# Designing a minibinder for an AAA family ATPase

The target is an AAA family ATPase from Eubacteriales.

Target sequence: MFFTRRINDERYFESKEFKHYMDMFSLDPKRKINTLSKGMKMKYALTLALSHNAELLIMDEPTSGLDPLSRSQLLNVLNDYMENGGKGVLFSTHITSDLDKIADMLIMIHNGRIVFQEEKDFLLDNYRIIKGDKKLLTENIRQLFLNITETAFGFTGVTRHAARVQSYLPDTITERPPIEDIMLANLGGCGK

Starting binder, 63 residues: MSREELRDAIEPALRALFDGDPDVTDEEIEELSDALTERLIELSAGDEPYWLVVRFPPDKRRR

A model of the two together, with the target as the first chain:
């Protein structure tokens, strides 16, 4: 699903840009649309939108069902569009692996509720994974974590309070979490 | 789930995307916000988490 700002002014945005994106995506203009894979249909839809000088792209699960190469190509095209005069991209997805590559703002929805709404850089700056010896976990320290996983070899937890955890536990390892880990931590913490 | 709660989250993001664009009216932003809200209600009916992702142009990023 795509949105263009000037729907009634499409006559002058055609064949040159259309051919460019068709070549970039390796699409055969002689093939019938009903013979295209889901990934090729999405590439074709994006080709049409960009050929009509779309200023804001709004898409519904654009990477769903794509093979890894097609997903990378689509995300690269979206990034290039944004660097070359695009005014915005907004899309919906169940797929978290795409979020690190494209997003500036994320709105997470679960069970019809907004779980959080944050800038990606805020999430990456303010969440940390901390790893250490589980013998160090007191009840006061556990309260600083959104979630904790314990194994025979130690603990791993996600926190928004890394500086406080490190002041109590200076011998721990601190890492930046993938967006997926932030998501899972907020589902457990938000739900209970 | 309240559709007004979702619209209240979506509309500010759209206004940020169109900030400073004289060709976009408040009515157009409201219509787009309504359409996205309805679509997200449909998509969020399942049990799985769902994401709305926004990418801003370079001149509108905070960083």
């Amino acid at each position: 699903m795509f949105f263009t700002r000037r729907i009634n002014d499409e006559r002058y945005f055609e064949s040159k840009e259309f051919k460019h994106y068709m070549d970039m995506f390796s699409l055969d203009p002689k093939r019938k649309i009903n013979t295209l894979s889901k990934g090729m249909k999405m590439k074709y839809a994006l080709t049409l939108a960009l050929s009509h000088n779309a200023e804001l792209l709004i898409m519904d699960e654009p990477t769903s069902g794509l093979d890894p190469l097609s997903r990378s190509q689509l995300l690269n095209v979206l990034n290039d569009y944004m660097e070359n005069g695009g005014k915005g991209v907004l899309f919906s997805t169940h797929i978290t692996s795409d979020l690190d590559k494209i997003a500036d703002m994320l709105i997470m929805i679960h069970n019809g509720r907004i779980v959080f709404q944050e800038e990606k850089d805020f999430l990456l700056d303010n969440y940390r994974i901390i790893k250490g010896d589980k013998k160090l976990l007191t009840e006061n320290i556990r309260q600083l974590f959104l979630n904790i996983t314990e194994t025979a070899f130690g603990f791993t937890g996600v926190t928004r309070h890394a500086a406080r955890v490190q002041s109590y536990l200076p011998d721990t390892i601190t890492e930046r979490p993938p967006i997926e880990d932030i998501m899972l931590a907020n589902l457990g913490g938000c739900g209970k | 789930m309240s559709r007004e709660e979702l619209r209240d989250a979506i509309e500010p993001a759209l206004r940020a995307l169109f900030d400073g664009d004289p060709d976009v009216t408040d009515e157009e932003i409201e219509e787009l916000s309504d359409a996205l809200t309805e679509r997200l209600i449909e998509l969020s009916a399942g049990d799985e988490p769902y994401w709305l992702v926004v990418r801003f142009p370079p001149d509108k990023r905070r960083r």

Every structure and change in binding described here is a computed prediction, not a measurement.

## The helices and the N-terminus

Trial 1 changes binder Leu17 to Met, Ala35 to Glu and Ser44 to Thr. Leu17, in the first helix, grazes target Leu56, Lys87, Gly88 and Leu90. In the second helix, Ala35 has no lasting contact and Ser44 brushes target Ile109 and Gly112. How do these replacements rate for binding?

Result: Highly beneficial, the prediction says. Met17 settles against target Leu56, Lys87 and Gly88, Glu35 reaches Phe3, and Thr44 rests on Ile109. Closer packing at three sites may explain the gain, though their shares cannot be separated. This design becomes the parent, the best so far, on which the next trial builds.

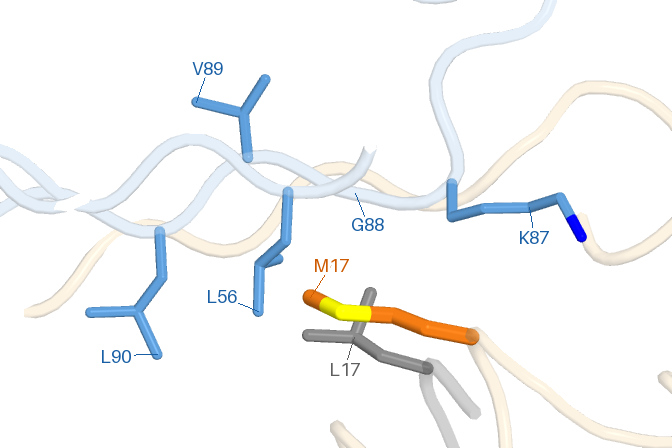
Binder Leu17 to Met beside target Leu56, Lys87, Gly88 and Leu90, with the old side chain gray, the new one orange and target residues blue. Here and below, any dashes link polar atoms that lie close in one sampled model; the discussion ignores those that don't recur across predictions.

Trial 2 changes binder Met1 to Pro, Thr44 to Ser and Glu48 to Val. Met1 lies against target Ile109, Gly112 and Ile114, with a backbone hydrogen bond to Gly112. Thr44 touches Ile109, and loop residue Glu48 skims His94, Ile109 and His110. Is this variant a stronger binder than the parent?

Result: No, it is predicted to be weaker. Val48 meets target His94 and Ser44 makes a backbone bond to Gly112, but Pro1 has no stable contact. Losing nonpolar cover around target Ile109 is a plausible cost.

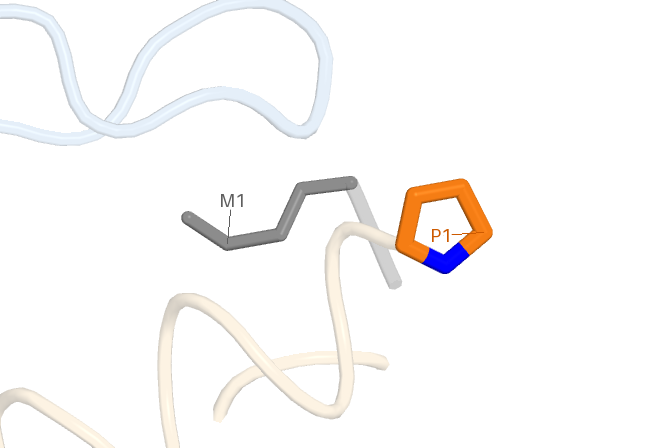
Binder Met1 to Pro, with the old binder laid onto the new pose and no target residue near enough to draw.

Trial 3 changes binder Leu6 to Ala, Met17 to Val and Leu36 to Val. Leu6 grazes target Ile109, Met17 covers Leu56, Lys87 and Gly88, and Leu36 sits on Ile58. In which direction does this push binding?

Result: Downward, in the model. Ala6 loses touch with the target, Val17 reaches only Lys87, and Val36 keeps Ile58. All three side chains are smaller, so the helices probably fill the interface less well.

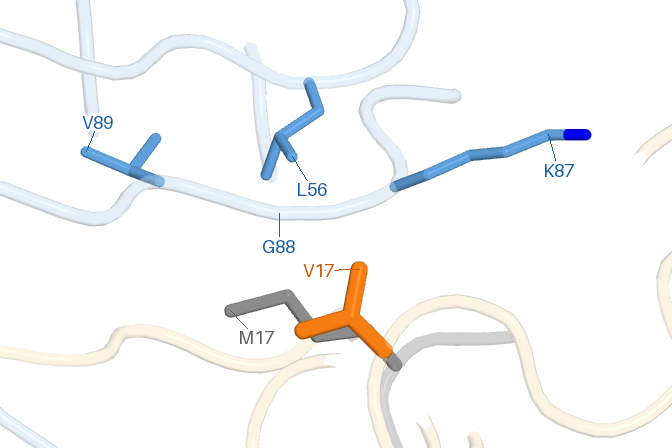
Binder Met17 to Val near target Leu56, Lys87 and Gly88.

## The strand and its surroundings

Trial 4 changes binder Ala9 to Val, Glu48 to Ala and Val54 to Ala. Ala9 hydrogen-bonds through its backbone to target Gln117, and Glu48 makes only glancing contacts. Val54, in the binder's strand, packs against target Leu90 and Met105 and pairs with the backbone of Asp104 and Met105. What does this do to the strength of the complex?

Result: It greatly weakens the predicted complex. Val9 gains packing on target Ile107 and Gln117, and Ala48 changes little. Ala54 keeps its backbone bonds but loses both side-chain contacts. A gap beside the strand is a likely cause, although that replacement is not tested alone.

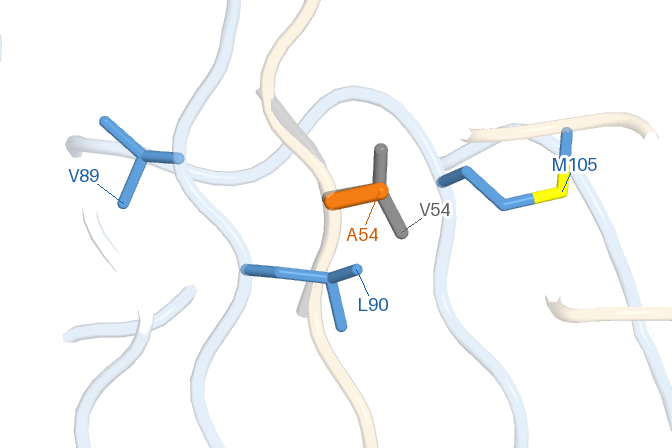
Binder Val54 to Ala beside target Val89, Leu90 and Met105.

Trial 5 changes binder Tyr50 to Gly, Trp51 to Gly and Arg61 to Tyr. Tyr50 contacts target Glu61, Ser92 and His94 and pairs with the Ile109 backbone. Trp51 pairs with Thr93 and fills a largely hydrophobic pocket that includes Leu99, Leu106, Met108, Phe116 and Met183. Arg61, in the tail, forms salt bridges with target Glu83 and Asp104. What is the expected outcome relative to the parent?

Result: Binding is likely much impaired. The model cannot place this binder reliably, so there are no new contacts to read. Two glycines would empty the pocket and loosen the strand, and tyrosine cannot form the salt bridges.

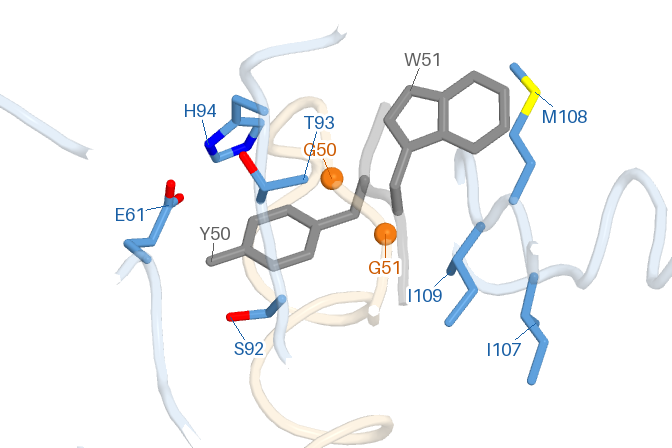
Binder Tyr50 to Gly and Trp51 to Gly, laid onto the parent's pose near target Ser92, Thr93, His94, Met108 and Ile109.

Trial 6 changes only binder Tyr50 to Arg. The tyrosine hydrogen-bonds to target Glu61 and leans on Ser92 and His94. How does this replacement rate?

Result: Neutral, most likely, and the parent is kept. Arg50 forms salt bridges with target Asp60 and Glu61, hydrogen-bonds to Ser92 and retains the backbone pairing with Ile109. Charge pairing seems to compensate for the ring, so this position need not be aromatic.

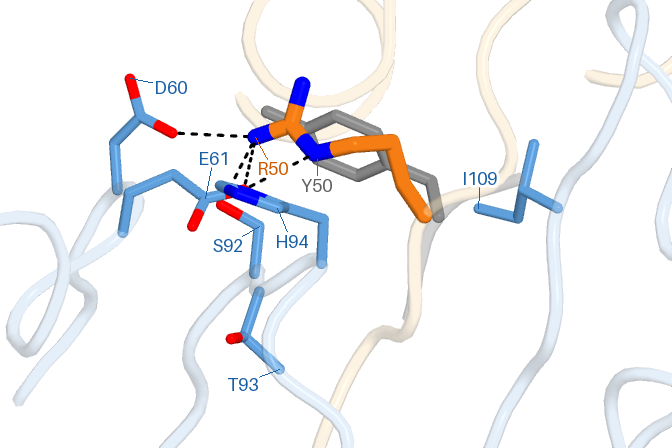
Binder Tyr50 to Arg among target Asp60, Glu61, Ser92 and His94.

Trial 7 changes binder Met17 to His, Leu32 to Met and Pro57 to Val. Met17 covers target Leu56, Lys87 and Gly88, and Leu32 touches Phe3 and Leu56. Pro57, just past the strand, rests on target Met82 and Lys87. Does this variant bind more strongly than the parent?

Result: No, its predicted binding is far weaker, with no dependable placement on the target. A polar ring may suit the Leu56 patch poorly, and losing proline may loosen the strand's exit, but no contacts are available to check either idea.

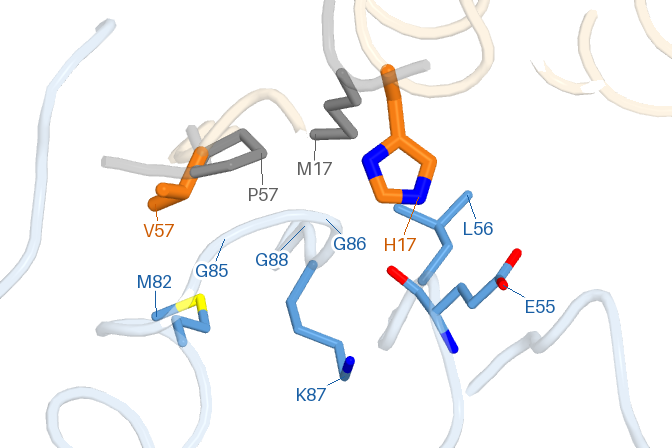
Binder Met17 to His and Pro57 to Val near target Leu56, Met82, Lys87 and Gly88.

Trial 8 changes binder Ser2 to Pro and Trp51 to Met. Ser2 has no regular partner, while Trp51 occupies the target's pocket around Leu106, Met108, Phe116 and Met183. Which way does binding move?

Result: Upward, by prediction, and this becomes the parent. Pro2 only grazes target Gly112 and Arg113. Met51 keeps those four pocket contacts and the backbone bond to Thr93, but gives up Thr96, Leu99 and Ile179. A flexible hydrophobic chain may fit more comfortably than a bulky ring, though this trial cannot separate the two replacements.

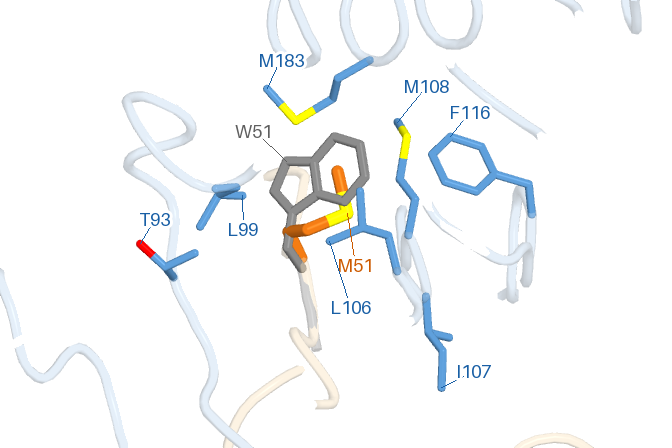
Binder Trp51 to Met among target Leu99, Leu106, Met108, Phe116 and Met183.

## The charged contacts and the strand

Trial 9 changes binder Asp21 to Trp. This loop aspartate forms a salt bridge with target Lys87 but also sits near the like charge of Glu55. What happens to the strength of the complex?

Result: It is predicted to fall. Trp21 lies against target Glu55 and Lys87, but the salt bridge is gone, and binder Met17 loses Leu56 and Lys87 while picking up Leu90. Relief from repulsion apparently does not repay the lost charge pair and disturbed packing.

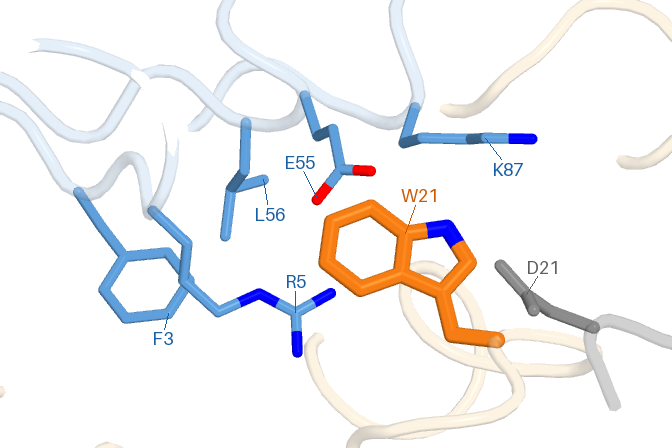
Binder Asp21 to Trp near target Glu55, Leu56 and Lys87.

Trial 10 changes binder Pro2 to Asp, Asp21 to Glu and Arg55 to Lys. Pro2 brushes target Gly112 and Arg113, and Asp21 pairs with Lys87. Arg55, in the strand, bridges to target Glu83 and Asp104, hydrogen-bonds to Asn79 and lies against Met82 and Ile102. What should we expect relative to the parent?

Result: Binding is likely comparable, and the parent stays. Asp2 remains peripheral, Glu21 keeps the salt bridge, and Lys55 preserves all but the link to target Glu83. Conserving the charges at 21 and 55 probably conserves most of their contribution.

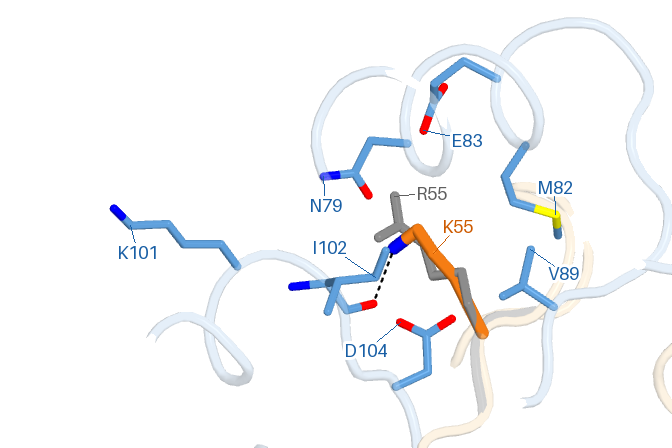
Binder Arg55 to Lys among target Asn79, Met82, Glu83, Ile102 and Asp104.

Trial 11 changes binder Asp47 to Asn, Met51 to Gln and Leu52 to Phe. Asp47 makes a backbone hydrogen bond to target His110, and Met51 sits in the pocket. Leu52 touches target Ser92, Ile107 and Ile109 and pairs with the Ile107 backbone. How do these replacements rate?

Result: Very harmful, most likely. Asn47 loses contact and the binder shifts. Gln51 now pairs with target Ile109, as Tyr50 did, while Phe52 takes over the Thr93 bond and enters the pocket at Leu99, Met108 and Met183. The strand seems to slip by one residue, perhaps because the pocket prefers phenylalanine to polar glutamine.

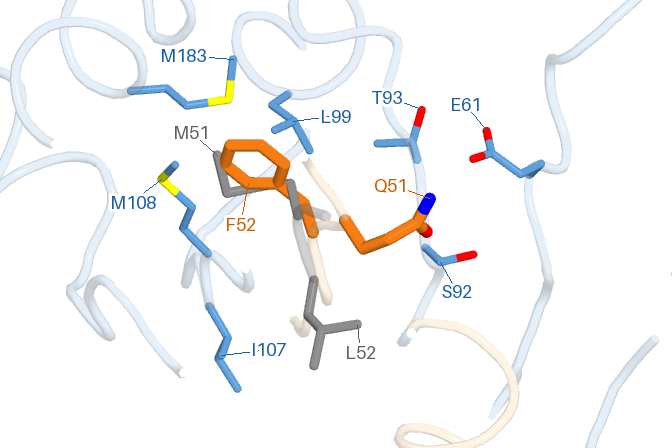
Binder Met51 to Gln and Leu52 to Phe near target Thr93, Leu99, Ile107, Met108 and Met183.

## The first helix and its neighbors

Trial 12 changes binder Met17 to Ile and Leu32 to Ile. Both touch target Leu56; Met17 also meets Lys87 and Gly88, and Leu32 meets Phe3. Is this a stronger binder than the parent?

Result: No, the model has it weaker. Ile17 keeps those contacts and adds target Leu90, but Ile32 loses Phe3, and binder Phe18 loses Lys87. The contacts explain this only partly; isoleucine's branching near the backbone may also suit these helices less well.

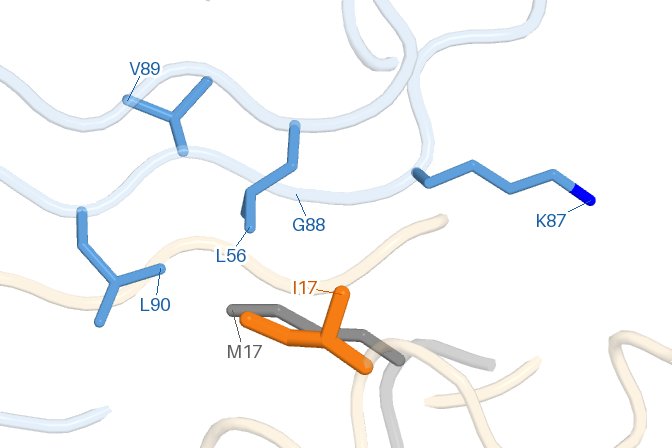
Binder Met17 to Ile beside target Leu56, Lys87, Gly88 and Leu90.

Trial 13 changes binder Leu14 to Trp. The leucine only just reaches target Leu56. In which direction does this push binding?

Result: Downward, as computed. Trp14 packs against target Leu56 and Ile58, yet binder Met17 loses Lys87 and binder Glu5 loses Ile114. The large ring may crowd the helix out of its best position.

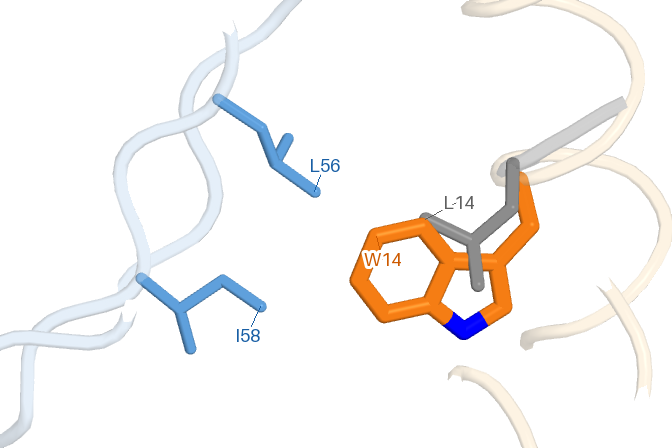
Binder Leu14 to Trp beside target Leu56 and Ile58.

Trial 14 changes binder Met1 to Asp, Ala9 to Gln and Ile10 to Ala. Met1 lies on target Gly112 and Arg113. Ala9 skims Ile107, Ile114 and Gln117, and Ile10 skims Leu90 and Ile107. What does this do to the strength of the complex?

Result: It sharply reduces the predicted strength. Gln9 touches target Ile114, but neither Asp1 nor Ala10 holds a contact. Two hydrophobic side chains are gone, and Ile10 may also support the binder's own core.

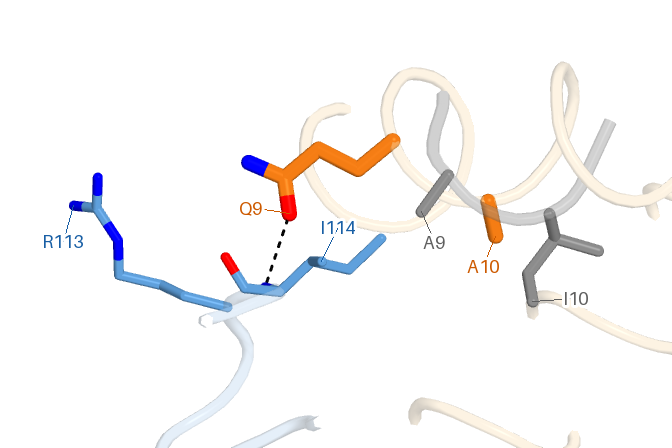
Binder Ala9 to Gln and Ile10 to Ala near target Arg113 and Ile114, with the old binder laid onto the new pose.

Trial 15 changes binder Ala16 to Arg. This first-helix alanine has no lasting contact with the target. What is the expected outcome?

Result: Binding is likely improved, and this becomes the parent. Arg16 forms a salt bridge with target Glu119, and binder Ala9 regains its backbone bond to Gln117. The long, positive side chain appears to reach an acidic partner without costing existing contacts.

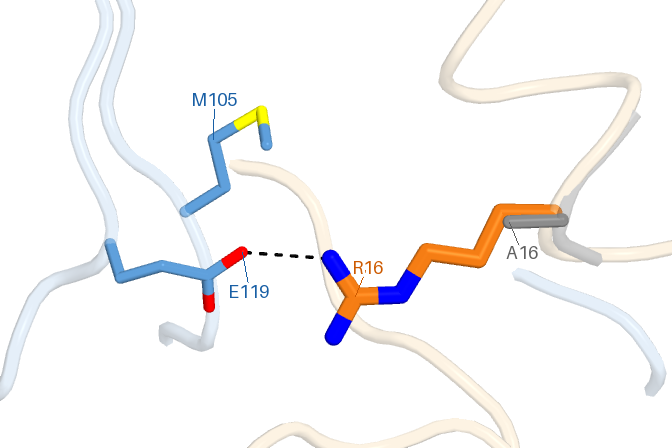
Binder Ala16 to Arg near target Met105 and Glu119.

Trial 16 changes binder Pro2 to Ser. The proline lightly touches target Gly112 and Arg113. How does this replacement rate?

Result: Neutral, most likely, so Pro2 stays. Ser2 makes no stable contact, and binder Glu5 lets go of target Ile114 at little apparent cost. Since this reverses half of trial 8, Met51 is the likelier source of that gain.

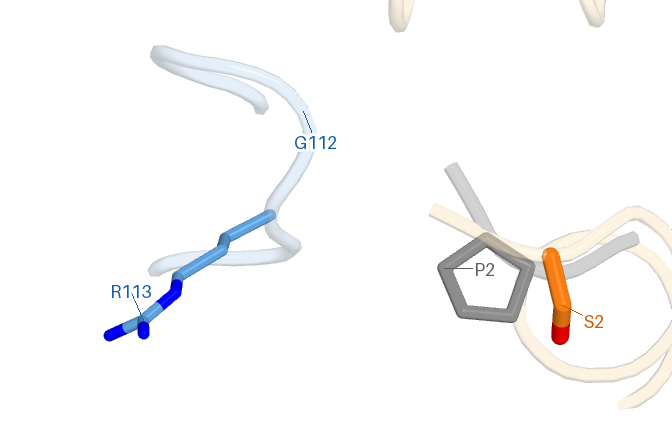
Binder Pro2 to Ser near target Gly112 and Arg113.

## What the target wants

The best design is the one from trial 15, predicted to bind far better than the start. It carries Pro2, Arg16, Met17, Glu35, Thr44 and Met51.

Final binder: MPREELRDAIEPALRRMFDGDPDVTDEEIEELSDELTERLIELTAGDEPYMLVVRFPPDKRRR

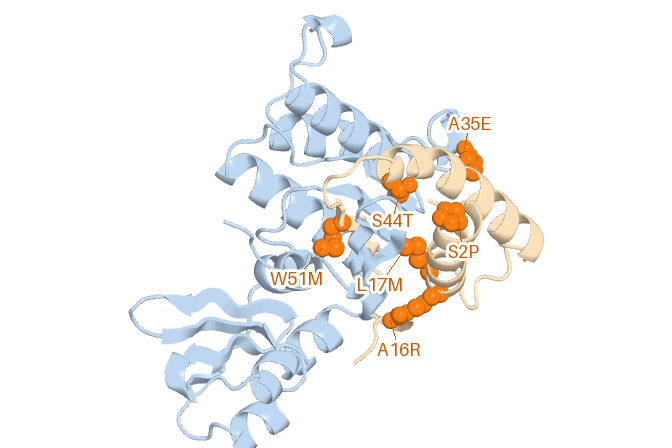
The whole final complex, with the target pale blue, the binder pale orange and the changed side chains as orange spheres.

The predictions favor a binder whose strand, residues 50 to 55, pairs with the target's backbone along Val89 to Thr93 and Asp104 to Ile109. Position 51 suits a hydrophobic side chain, apparently methionine best, in the pocket of target Leu106, Met108, Phe116 and Met183. Leu52, Val53 and Val54 supply the neighboring packing, while position 50 accepts tyrosine or arginine.

Around the strand, they favor binder Met17 and Leu32 near target Leu56 and Phe3, and Met1 and Thr44 near target Ile109, though these are only tested in combinations. Charges should complement the target: arginine at 16 for Glu119, an acid at 21 for Lys87, and arginine or lysine at 55 for Asp104. Position 2 is tolerant.

The models disfavor tryptophan at 14 or 21. They also disfavor combinations that put glycines in the strand, place a polar residue at 17 or 51, or shrink the hydrophobic side chains along the interface.